Interviewer: What chemical problem does this site pose?

Designer: The target, cardiac myosin light chain-1 from Callorhinchus milii, offers greasy helical residues with charged ones close by. A binder has to cover the nonpolar surface without burying a charge unpaired.

Interviewer: The target sequence is: MCDVLCVCVCEFKEAFALFDRTPSNEMKITVGQCGDVIRALGQNPTNAEVMKLLDKPTPEEMNMKMLDFETFLPMLQHISRSKDQG

The starting nanobody, numbered sequentially rather than by an antibody scheme, is: QVQLVESGGGSVQPGGSLRLSCVVSGYSFTIKKSGWFRQVPGKGLEWVSGIYWRNGTPYYADSVKGRFTISQDNAKNTVYLQMNSLKPEDTAMYYCAANIIDDETDPAGLYWGKGTQVTVSS

In silico complex, binder last:
């Protein structure tokens, strides 16, 4: 990791923090928020693309299952790469 | 229910300034972090700035550093974005967002305002 590359990741992390579901600042979002965070960071995936990315979570998982930033970041990068291929 | 209302948008010439306000209202809530996003029609959202309410530490996207200042007034539950040296590229709908613990709903969640338009043109 280099100092210059950390700037973009830091901005993503600060935006992600606005979605943090935990009162104790654990930096975790629900699975259901994942699409919203991706869109807040400049991507425009369809709902179907988001559901496929998340392996079609159940409604209960959407509200209860949590993602941390380290898990979320590769998902964002995957969506960004898919746009470039299209 | 917690609500966010932006104001202060408008039209200015390049080099001008505007100050956006976002008032958070509700019965019983605690703001953890707030910030601003913007969107140009036909493009995705862009994070602009954020501020942690506990210590007032501000953060900025590289595109606005040195020109924009985020601040808060804890007594008024208001977050501000002072925008100086405005450029045509800053033209967008600006949205206030906040991570809030609302005693009437879930422990922590994200709330959005409806947006305020900023237009920078000569």

Each round modifies the current lead, the best design so far. What does G35N do in the binder's CDR1?

Designer: All structures and outcomes here are computed, not measured. Predicted binding is sharply reduced. G35 only grazes target L18, and with asparagine no reliable pose emerges. There may be little room for a side chain.

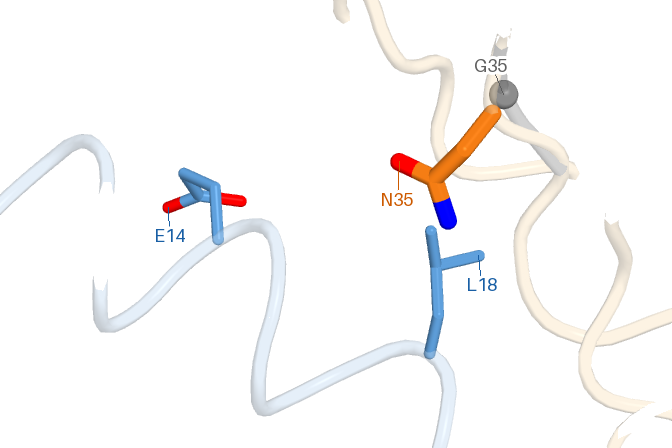
G35N overlaid on the earlier pose near E14 and L18, with the old side chain gray, the new orange and target residues blue. The close-ups each come from a single predicted structure, whose polar contacts are dashed; the text counts only contacts that most of the models share.

Interviewer: And Y52F, in CDR2?

Designer: It is a much poorer predicted binder. Y52 rests against target E14 and hydrogen-bonds to it. Phenylalanine lacks the hydroxyl, and losing that bond plausibly explains why the complex becomes uncertain.

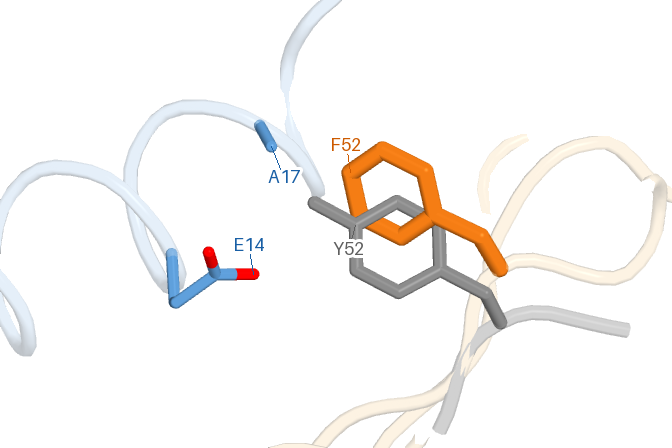
Y52F beside target E14 and A17.

Interviewer: What about G35L?

Designer: The calculation strongly disfavors it, again finding no convincing pose. Leucine would suit target L18 chemically, but with polar and nonpolar replacements both faring badly, I suspect size is the obstacle.

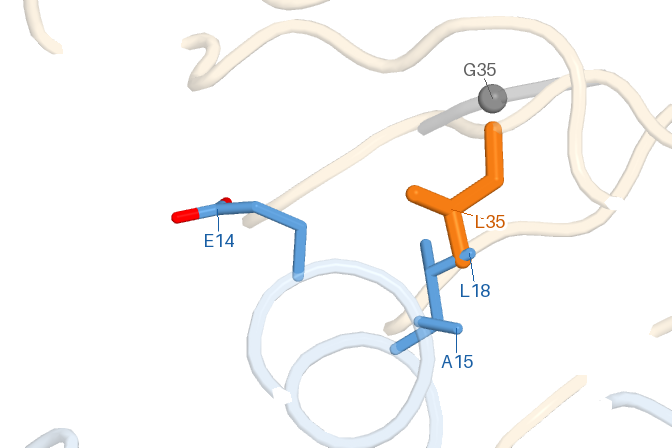
G35L overlaid on the earlier pose near target E14, A15 and L18.

Interviewer: How does L110K fare in CDR3?

Designer: It is computed to be highly unfavorable. L110 lies against target L18 and F19, and the lysine variant has no dependable placement. Putting a charge against those greasy side chains is probably costly.

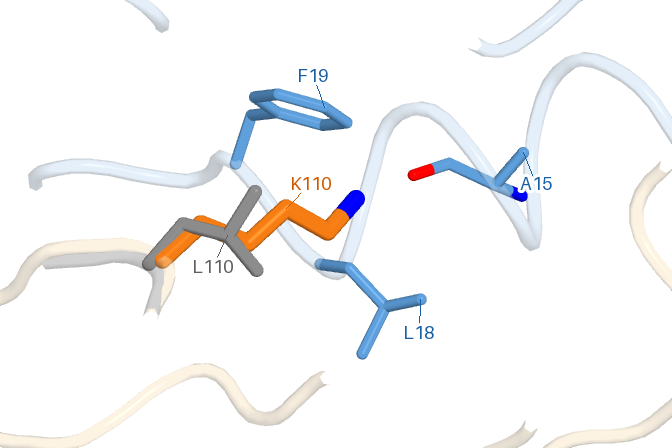
L110K overlaid on the earlier pose near target A15, L18 and F19.

Interviewer: And L110I?

Designer: Predicted binding is improved, making this the current lead. Isoleucine keeps target F19 and trades L18 for R21, while binder W112 now reaches F19 too. Branching nearer the backbone may let the two share that ring.

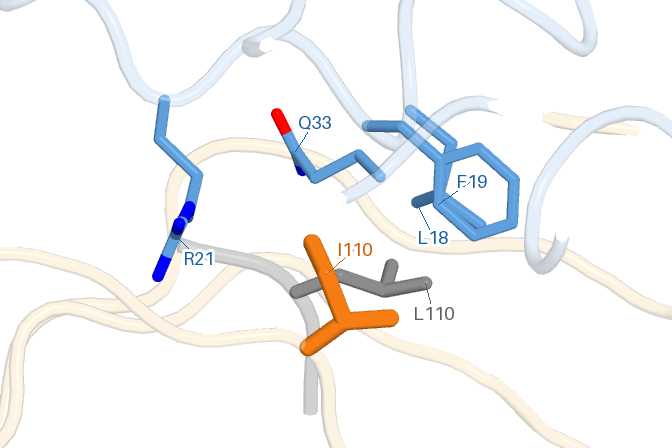
L110I among target L18, F19, R21 and Q33.

Interviewer: What does P107F do in the same loop?

Designer: It gives a better predicted binder and is carried forward. Proline has no consistent target contact in the current lead, and phenylalanine only brushes R21. Elsewhere, binder F37 gains contact with target A15, I101 with P23, and A108 forms a backbone-to-backbone hydrogen bond with R21. The benefit may come from the loop settling differently.

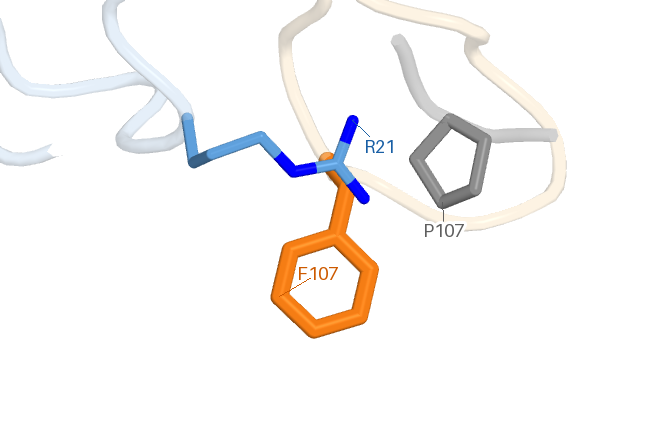
P107F near target R21.

Interviewer: What about S34N in CDR1 together with Y59K in CDR2?

Designer: The pair is favored by the calculation, and both join the current lead. Position 34 still skims target L18. Lysine lies against target E14 as tyrosine does, adding a complementary charge, though no salt bridge appears. Binder K32 gains a hydrogen bond to the D20 backbone and W112 reaches A40, while the Y52–E14 bond and the new I101 and A108 interactions go. Neither swap can take sole credit.

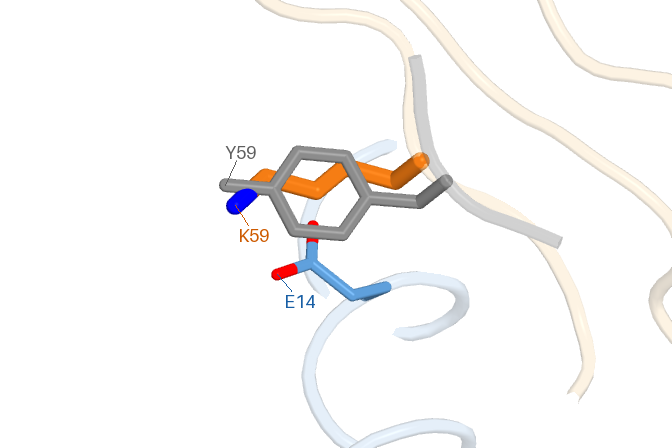
Y59K beside target E14.

Interviewer: And F107W with G109F?

Designer: Predicted binding is greatly reduced. Both CDR3 positions lightly touch target R21 beforehand, and afterward there is no trustworthy pose. The extra bulk may crowd the loop, but I can't say which ring matters.

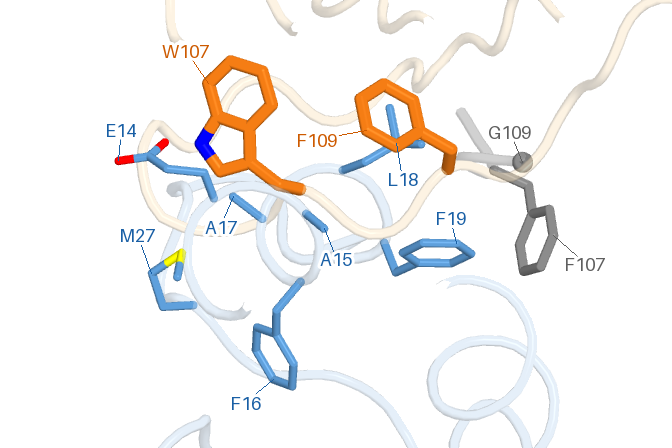
F107W and G109F overlaid on the earlier pose near target E14 through F19 and M27.

Interviewer: How about N99Y, also in CDR3?

Designer: That is a far poorer predicted binder. N99 sits against target L18 and hydrogen-bonds to the backbone of L18 and D20. Tyrosine probably cannot reproduce the small amide's geometry, and the pose becomes unreliable.

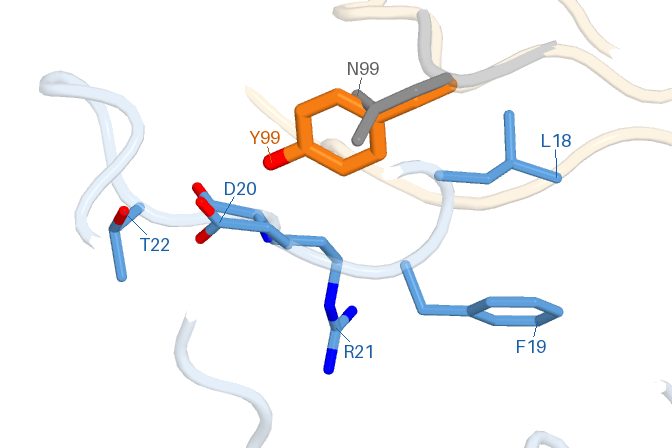
N99Y overlaid on the earlier pose near target L18 through T22.

Interviewer: What happens with F107Y and G109E?

Designer: Predicted binding is essentially unchanged, so the current lead stays. Both positions go from grazing target R21 to engaging it, tyrosine by packing and glutamate through a salt bridge. However, binder K32 and K33 lose hydrogen bonds to the target backbone, although K32 gains a salt bridge to D20. Exposed charge pairs compete with water and may add little.

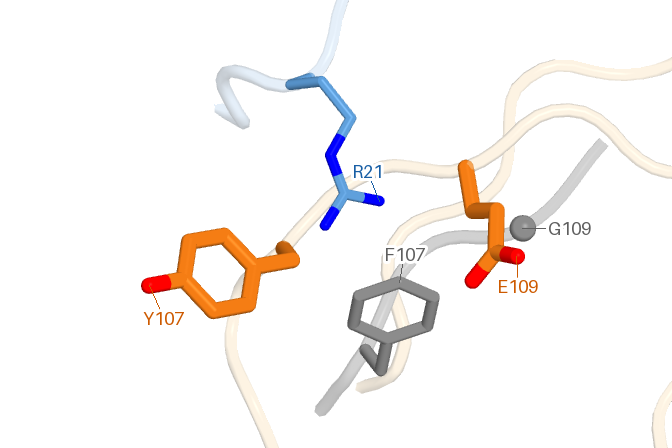
F107Y and G109E beside target R21.

Interviewer: And K33G, in CDR1?

Designer: It is computed to be unfavorable. K33 hydrogen-bonds to the target's E14 backbone and lays its chain across A17 and L18. Glycine keeps only a faint touch on L18, and contacts gained by binder K32 and Y52 apparently don't compensate.

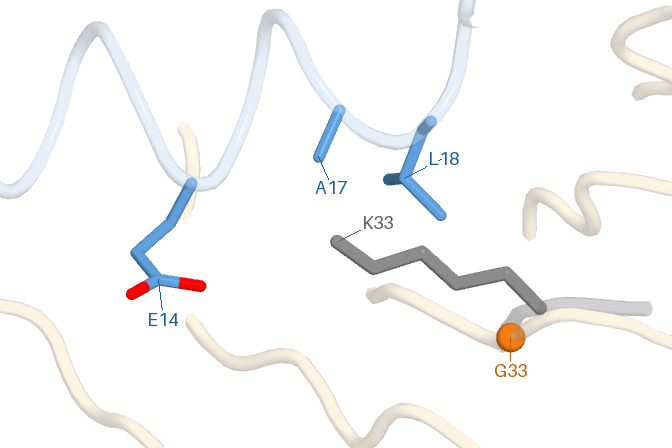
K33G near target E14, A17 and L18.

Interviewer: What about N34S with G109E?

Designer: The calculation rates it about level with the current lead, which stays. Serine, like asparagine, skims target L18, and this time glutamate makes no salt bridge to R21. That hints that N34 is dispensable, though the swaps could offset each other.

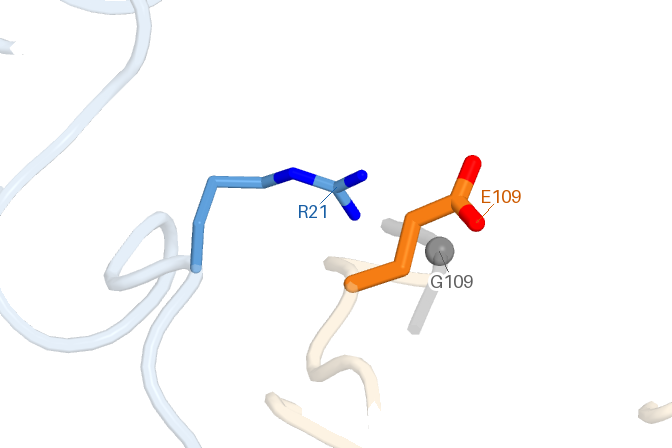
G109E near target R21.

Interviewer: And K59S with A108G?

Designer: Predicted binding is markedly reduced. Serine keeps contact with target E14 and adds a hydrogen bond, but gives up the positive charge. Glycine retains the backbone bond to target R21 but loses alanine's packing there, and may loosen CDR3. Either loss could be responsible.

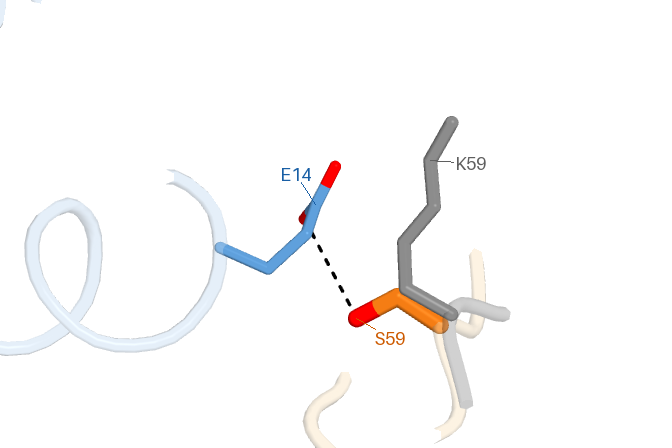
K59S beside target E14.

Interviewer: How do A98V and F107I fare in CDR3?

Designer: They leave predicted binding about the same and aren't kept. Position 98 stays marginally in touch with target L18, and 107 with R21. Such peripheral contacts may be why the changes in shape are tolerated.

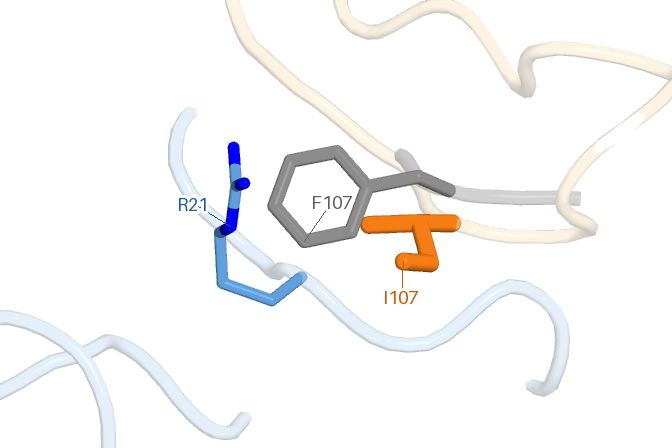
F107I near target R21, with the old binder overlaid on the new pose.

Interviewer: What about F107P and I110H?

Designer: The combination is disfavored by the calculation. Proline swaps a light touch on target R21 for packing against P23. Histidine keeps F19 and adds contact and a hydrogen bond with target Q33. Undoing the earlier gain at 107 could explain the drop, as could added polarity beside F19.

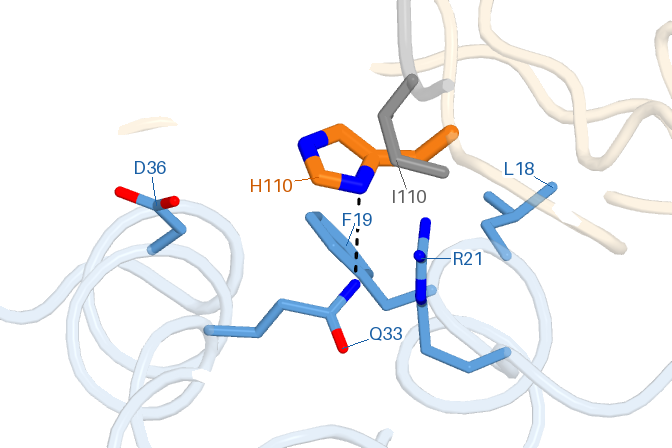
I110H among target L18, F19, R21, Q33 and D36.

Interviewer: And F107Y alone?

Designer: Predicted binding is effectively unchanged, and F107 stays. Either ring just brushes target R21, so the hydroxyl seems to find nothing useful to do.

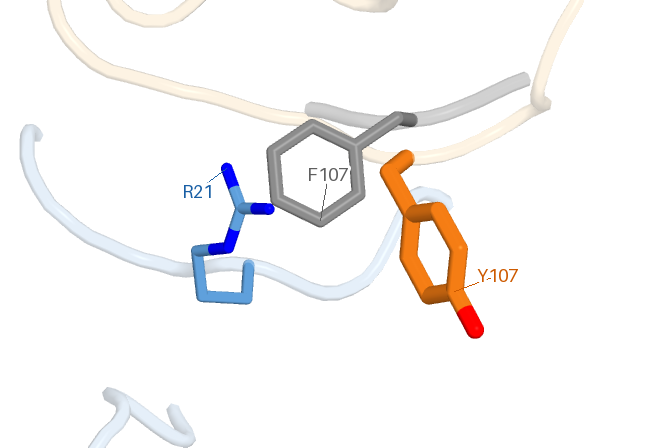
F107Y near target R21, with the old binder overlaid on the new pose.

Interviewer: What does K59Y with I110L do?

Designer: It makes a much poorer predicted binder. Tyrosine still lies against target E14, leucine regains L18 alongside F19, and the binder's Y52–E14 bond returns. But binder W112 loses both F19 and A40, and K32 loses its bond to the D20 backbone. That fits the earlier preference for isoleucine, without separating the two swaps.

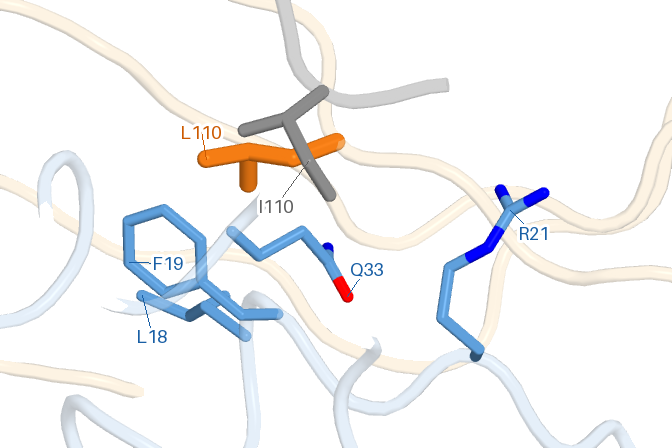
I110L among target L18, F19, R21 and Q33.

Interviewer: Which design comes out best overall?

Designer: The one carrying S34N, Y59K, P107F and L110I. It is a far better predicted binder than the start, with a confidently modelled interface: QVQLVESGGGSVQPGGSLRLSCVVSGYSFTIKKNGWFRQVPGKGLEWVSGIYWRNGTPKYADSVKGRFTISQDNAKNTVYLQMNSLKPEDTAMYYCAANIIDDETDFAGIYWGKGTQVTVSS

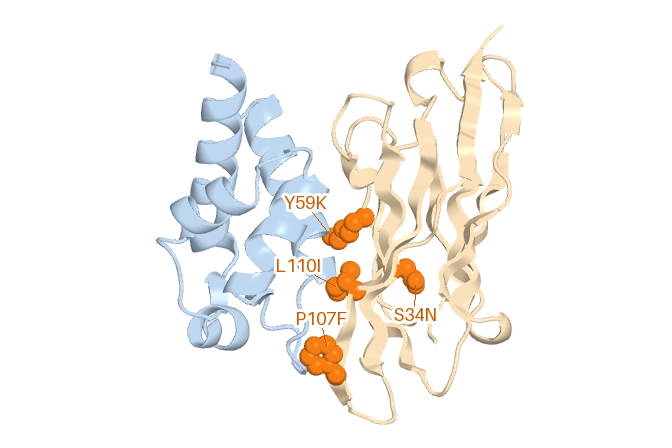
The final complex, with the target pale blue, the binder pale orange and side chains differing from the start as orange spheres.

Interviewer: So what does this target want from a binder?

Designer: The predictions favor nonpolar cover for target A15, L18, F19 and A40, shared among binder F37, L45, W47, I110 and W112, though the framework positions are untested. At 110, isoleucine is preferred to leucine. Around that patch, they favor side chains that hydrogen-bond to the target backbone: lysine at 32 and 33, and a compact amide at 99. Near target E14, they favor tyrosine at 52, at least in the starting design, and probably lysine at 59. Beside target R21, alanine at 108 is worth keeping, while 107 prefers phenylalanine to proline and tolerates tyrosine.

They argue against asparagine or leucine at 35, lysine at 110, tyrosine at 99, glycine at 33, and enlarging 107 and 109 together with big rings. An extra salt bridge or hydrogen bond does not by itself ensure better predicted binding.